# Nanobody substitutions at a ParE interface

The target is plasmid stabilization protein ParE from Pseudomonadota. Its site combines helix and strand surfaces bearing both nonpolar and charged side chains.

Target sequence: MTETSWRIRLGAEAERDFLRILQYTAETFGPRQTAIYKATLMDALAELTQGPNVAGSRARDEILPGVRTLHLARRGRRGRHFIMYRAAEGKVVEVLRILHDAMDLARHIPPDIG

Starting nanobody sequence: DVQLVESGGGLVQPGGSLRLSCAASGFLFSIYAMGWFRQAPGKEREFIGAISYDDGSTYYAVSEKGRFTISRDNSKNTLYLQMNSLRPEDTAVYYCAAEFTAGLRIRAEYVDYWGQGTLVTVSS

Folding the sequences together gives this model.
């Protein structure tokens, strides 16, 4: 069986989201919790190298065709965020946003993908 | 603006040592795999090695035979290359590279950000 590895491309807005999450965590919970949550985010992103349809992923075609989300709170992991992403050509998962699970996802689609 | 700025290049005698630095700005350095490439005159760009974002795991091209050491300091957003036992065939422009990946192997066609390069000349 051939490899099924996909590449992850972190969009500019998703990278800013990641930074804001780490800044908030550091200010609120300190550096140890920041390191833990960074690892949780990176582990979830690494799971997407298996492809866009990983366990726990949900299609969000009502928001934008082809968009999916993966919640961080899975398999004993803690987290309050979705990774919002889509498949792109060439076995690339394009990460669009990393948003708090209380947010209205439709209002946070990056303007250059709609 | 994303910038990767290499420094520390120069002229060194065979058998000597040199430490290169790559200062990063404009992106979240601590979540990127970082690596070094080099390009000798008339040759294709060649992978030297890479270091992971998380635990400092490294991977080196076989041709280096343990002469080079890659390290990073996330508090300073800086990548380093320590080169020992330098030889004339190490003469090249050395490039810093960043790729968002969980893996250790960096491929030139997938690099997200490149530095401008710093020249290393190994000559008597």

All structures and binding outcomes below come from computation, not measurement.

Initially, the binder's CDR1 loop meets target E15, F18, L19, K38 and M42 through L28, S30, I31 and Y32. In CDR2, Y53 rests on target M42. In CDR3, F100 contacts target I8, L10, M42 and L45, while Y110 meets target R7. Substitutions always refer to the binder, and each mutant is compared with its parent sequence, the best design so far.

## 1. Y32H and E99H

As a result of Y32H and E99H, predicted affinity decreases. Binder Y32 lies against target E15 and hydrogen-bonds to it, whereas E99 in CDR3 has no stable contact. The shorter histidine may miss that bond, but the mutant cannot be placed reliably, and neither substitution is tested alone.

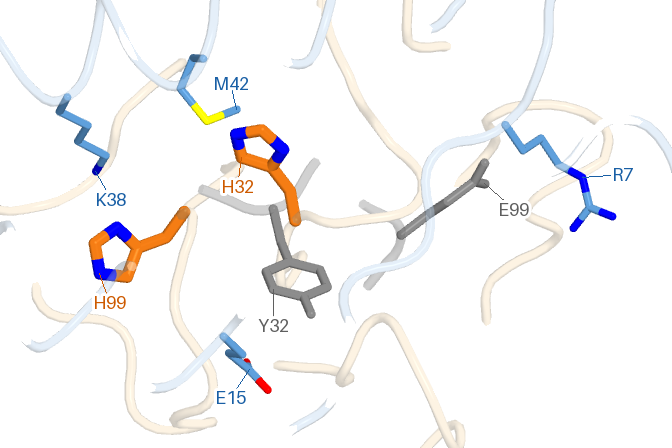
Y32H and E99H near target R7, E15, K38 and M42, with old side chains gray, new ones orange and target residues blue. Only one of the repeated predictions is pictured each time, with dashes for its possible hydrogen bonds; a bond that most other predictions lack is treated as absent in the text.

## 2. S30A and I31T

The likely effect of S30A and I31T is much weaker modelled binding. Binder S30 hydrogen-bonds to target K38, and binder I31 packs against target F18, K38 and M42. The mutant's geometry is uncertain, but removing one hydroxyl and putting another into a nonpolar contact could both be costly.

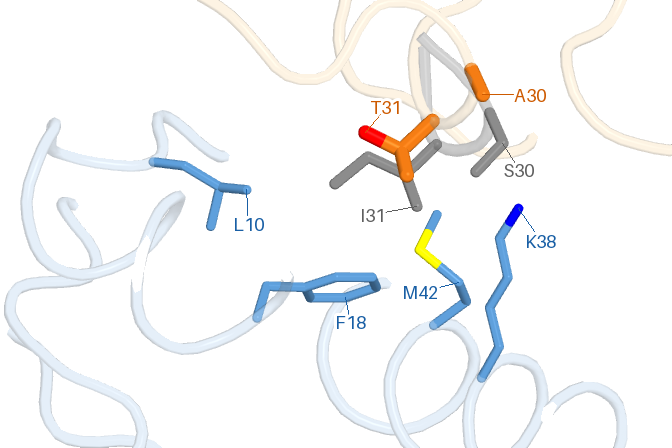
S30A and I31T near target L10, F18, K38 and M42.

## 3. Y110L

Y110L is predicted to disfavor complex formation. Binder Y110 lies against target R7, with a backbone hydrogen bond between them. A flat ring may suit arginine better than branched leucine does, although no dependable structure confirms this.

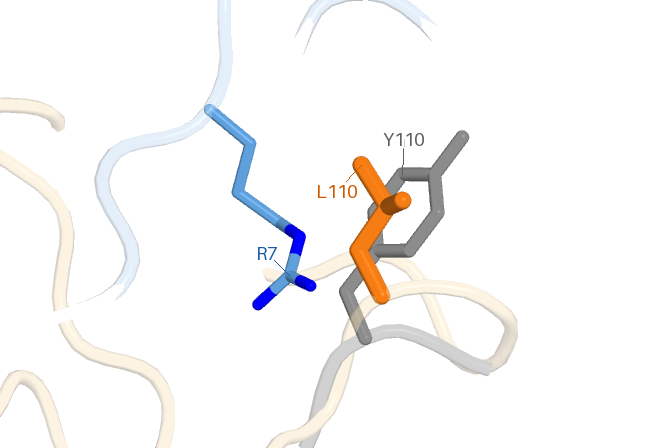
Y110L beside target R7.

## 4. E99A and F100W

Introduced into the parent sequence, E99A and F100W produce a large loss in predicted binding. Binder E99 has no lasting contact, but F100 occupies the hydrophobic patch of target I8, L10, M42 and L45. Tryptophan may be too bulky there, though the mutant's placement is unresolved and E99A could contribute.

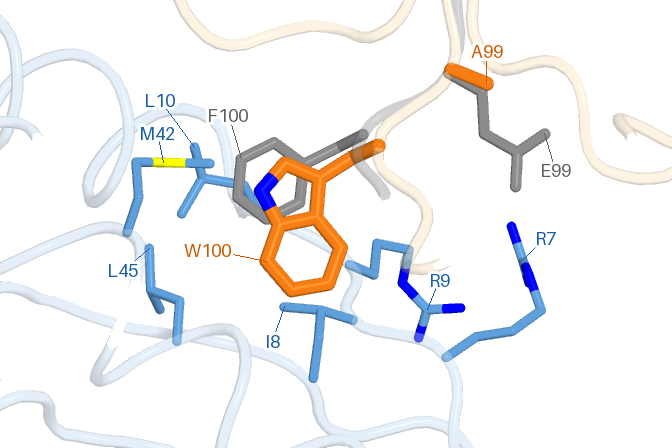
E99A and F100W overlaid on the parent's pose, near target I8, L10, M42 and L45.

## 5. I31V and Y53V

With I31V and Y53V, computed affinity decreases. Both original side chains touch target M42, and binder I31 also reaches target F18 and K38. The smaller valines may cover this surface less fully, but their contacts cannot be assigned with confidence.

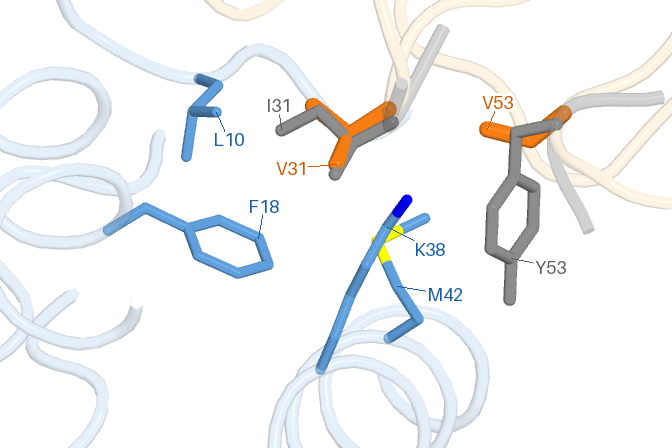
I31V and Y53V near target F18, K38 and M42.

## 6. I31L

The expected effect of I31L is much weaker binding. Leucine matches isoleucine in size and hydrophobicity but branches farther from the backbone. No reliable pose emerges, yet this single substitution suggests that shape matters against target F18, K38 and M42.

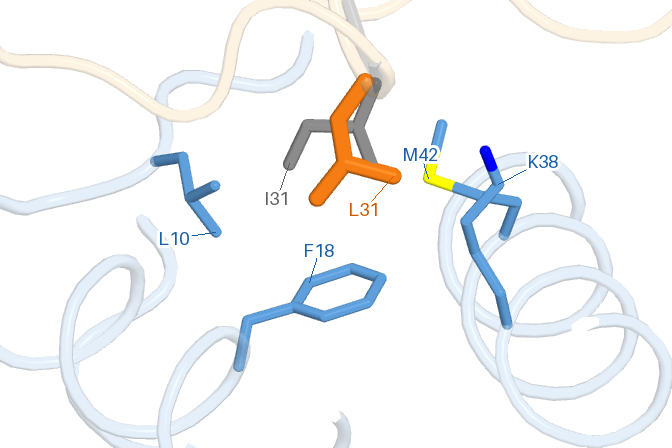
I31L overlaid on the parent's pose, near target F18, K38 and M42.

## 7. Y53R and A102F

Y53R and A102F are predicted to favor complex formation strongly. Binder R53 keeps tyrosine's contact with target M42. In CDR3, A102 only grazes target A46, whereas F102 spreads across target I8, M42, L45, A46 and T49. Burying this largely nonpolar surface plausibly explains the gain, although the pair does not isolate it.

Elsewhere, binder Y113 gains a hydrogen bond to target E15, binder L28 trades packing against target E15 and L19 for L22, and binder S30 loses its backbone bond to target K38. This mutant becomes the parent sequence.

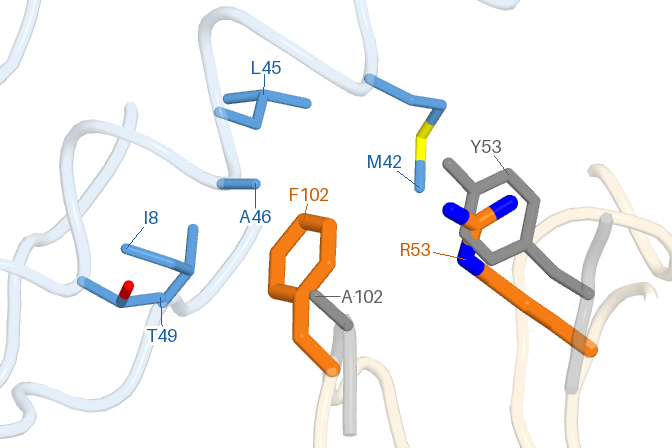
Y53R and A102F near target I8, M42, L45, A46 and T49.

## 8. F27W and Y113F

In the new parent sequence, F27W and Y113F produce a loss in computed binding. In CDR1, F27 only brushes target E15, while W27 rests on target L19. Binder F113 touches target E15 but lacks the hydroxyl to hydrogen-bond with it. Binder L28 also loses its backbone bond to target E15 and its packing against F18 and L22. Either a displaced CDR1 or the missing hydroxyl could be responsible.

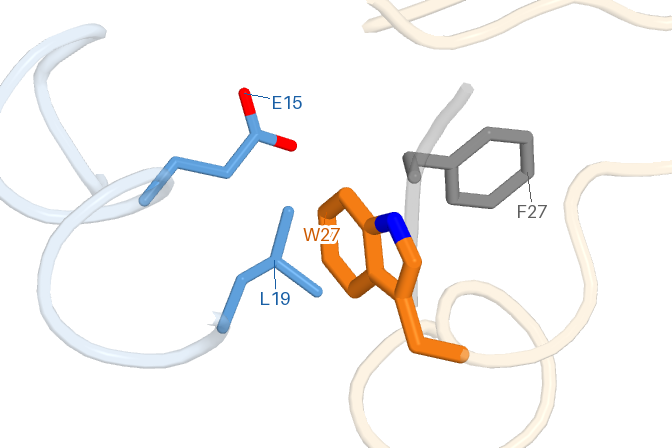
F27W near target E15 and L19, with the parent overlaid on the mutant's pose.

## 9. G103D

After G103D, predicted affinity holds about level. Neither residue makes a persistent target contact from this CDR3 position, and binder L28 loses its contact with target L22 at little apparent cost. The substitution is not carried forward.

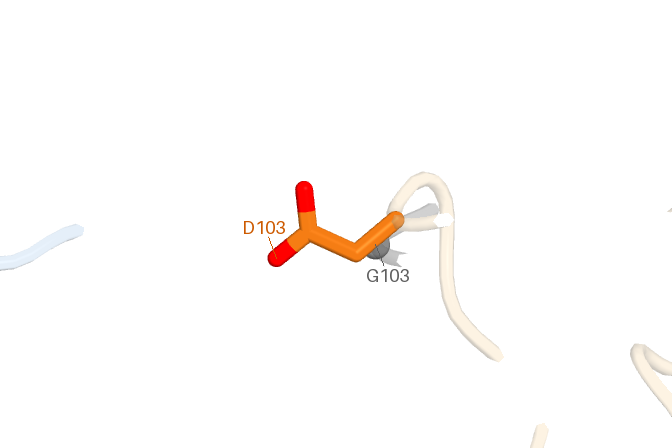
G103D, with no target residue close enough to draw.

## 10. R53F and F100V

The likely effect of R53F and F100V is much weaker modelled binding. Binder position 53 still touches target M42. At position 100, valine retains target I8 and L10 but loses M42, suggesting that it is too short to bridge strand and helix. A contribution from R53F remains possible.

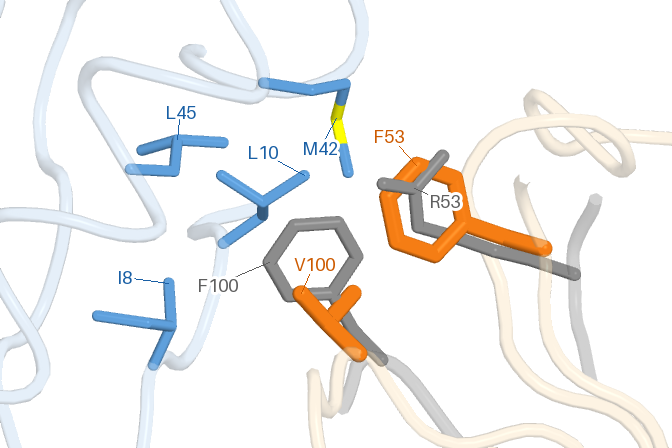
R53F and F100V near target I8, L10, M42 and L45.

## 11. R53Y and D55G

R53Y and D55G are expected to favor complex formation. The restored binder Y53 contacts target K38 as well as M42, perhaps because a neutral ring suits lysine better than another positive charge does. Position 55 in CDR2 has no stable contact before or after, so its role is unclear.

Binder L28 regains packing against target E15 and L19, and binder S30 its backbone bond to target K38. Binder F102 loses target T49, and binder Y113 its bond to target E15. Both substitutions enter the parent sequence.

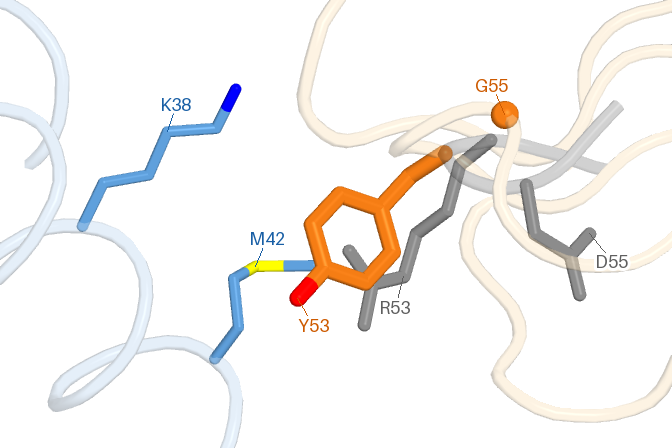
R53Y and D55G near target K38 and M42.

## 12. G103D

Introduced into this parent sequence, G103D produces a gain in predicted binding and is retained. Where glycine has no steady partner, aspartate just brushes target M1, and binder F100 recovers its contact with target L45. Replacing flexible glycine may help seat CDR3. Since the same substitution is neutral in mutant 9, its benefit appears to depend on binder positions 53, 55 or both.

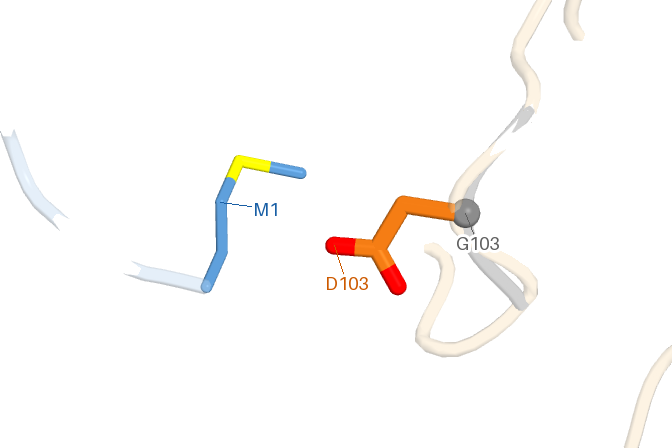
G103D beside target M1.

## 13. Y53R

As a result of Y53R, computed affinity falls sharply. Arginine keeps target M42 but loses K38, possibly through charge repulsion. Target K38 also loses its backbone bond with binder S30 and its packing with binder I31, while binder L28 stops packing against target E15.

Renewed contacts of binder F102 with target T49 and binder Y113 with target E15 evidently do not compensate. The result suggests that mutant 7 improves despite its arginine.

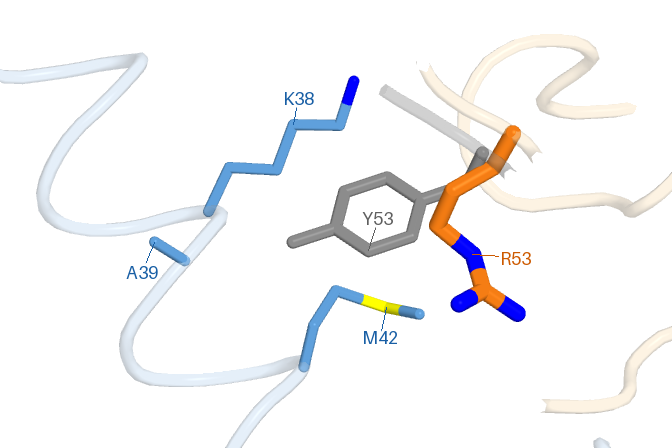
Y53R near target K38, A39 and M42.

## 14. Y32K and F100N

The predicted effect of Y32K and F100N is much weaker binding. Binder K32 replaces tyrosine's hydrogen bond and packing with a salt bridge to target E15. Binder N100 scarcely reaches target I8 and L10 and gives up M42 and L45. A small polar amide probably covers this hydrophobic patch poorly, although the lysine may carry its own cost.

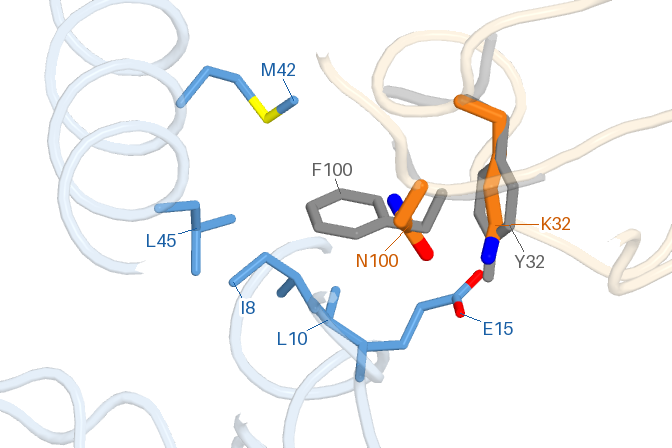
Y32K and F100N near target I8, L10, E15, M42 and L45.

## 15. Y53A and F102I

Y53A and F102I are predicted to disfavor complex formation strongly. Binder Y53 covers target K38 and M42, and binder F102 covers target M42, L45 and A46. Neither replacement maintains a contact, and binder I31 also loses target K38. Both smaller side chains seem to lack the necessary reach, though their effects cannot be separated.

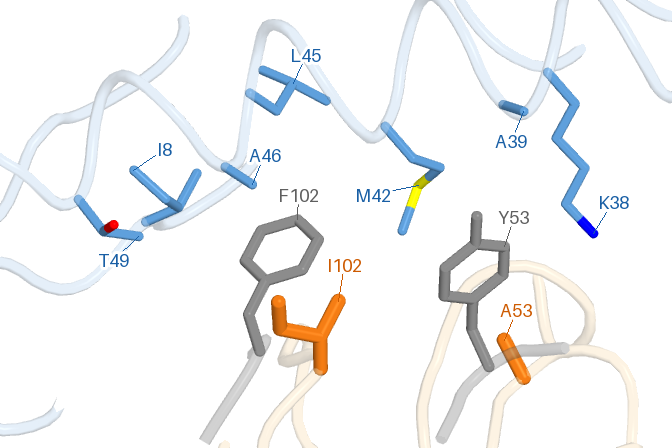
Y53A and F102I near target K38, M42, L45 and A46.

## 16. I31L and A108E

Placed in the parent sequence, I31L and A108E produce a loss in modelled binding. Binder L31 keeps target F18 and K38 but loses M42, while neither residue at CDR3 position 108 engages the target consistently. Together with mutant 6, this points to a poorer fit for leucine.

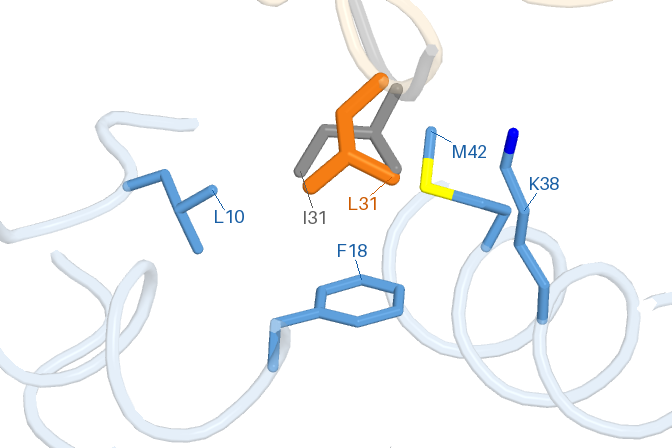
I31L near target L10, F18, K38 and M42.

## 17. Y110D

With Y110D, expected affinity is essentially unchanged. Aspartate preserves packing against target R7 and adds a salt bridge. Charge pairing may offset the loss of the ring, a compensation unavailable to leucine in mutant 3. The parent sequence keeps Y110.

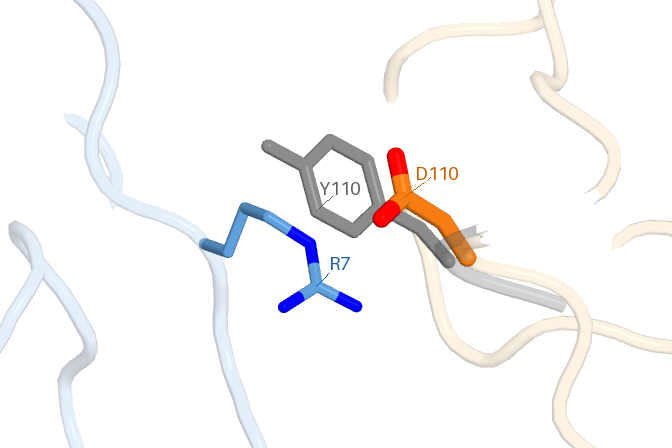
Y110D beside target R7.

## The final design and the target's preferences

Mutant 12 is the best design overall. It differs from the start by D55G, A102F and G103D, has much stronger predicted binding, and forms a confidently modelled interface.

Final sequence: DVQLVESGGGLVQPGGSLRLSCAASGFLFSIYAMGWFRQAPGKEREFIGAISYDGGSTYYAVSEKGRFTISRDNSKNTLYLQMNSLRPEDTAVYYCAAEFTFDLRIRAEYVDYWGQGTLVTVSS

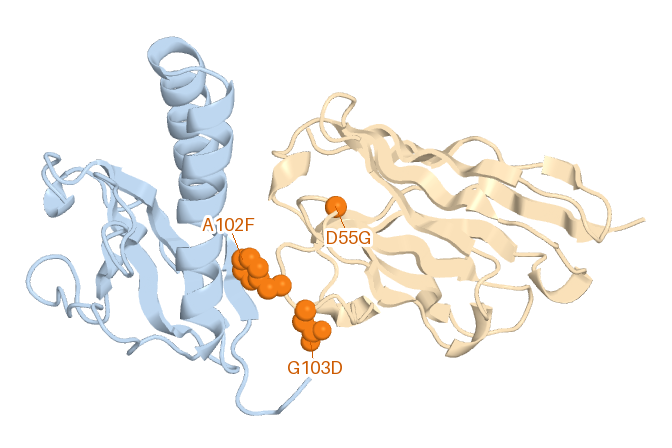
The final complex, with the target pale blue, the binder pale orange and side chains that differ from the start as orange spheres.

The predictions favor phenylalanines at binder positions 100 and 102, together covering target I8, L10, M42, L45 and A46. They favor isoleucine at 31, against target F18, K38 and M42, and tyrosine at 53, against target K38 and M42. Around this core, binder L28 provides nonpolar packing, and the hydroxyl-bearing S30 and Y32 hydrogen-bond to target K38 and E15, respectively. Target R7 accepts tyrosine or aspartate at binder position 110. Binder D103 helps in the presence of Y53 and G55, probably indirectly.

The clearest substitutions to avoid, each predicted to weaken binding on its own, are I31L, Y53R and Y110L. Paired substitutions also argue, less directly, against replacing binder Y32 or F100, shrinking positions 31, 53 or 102, or disturbing the contacts of L28.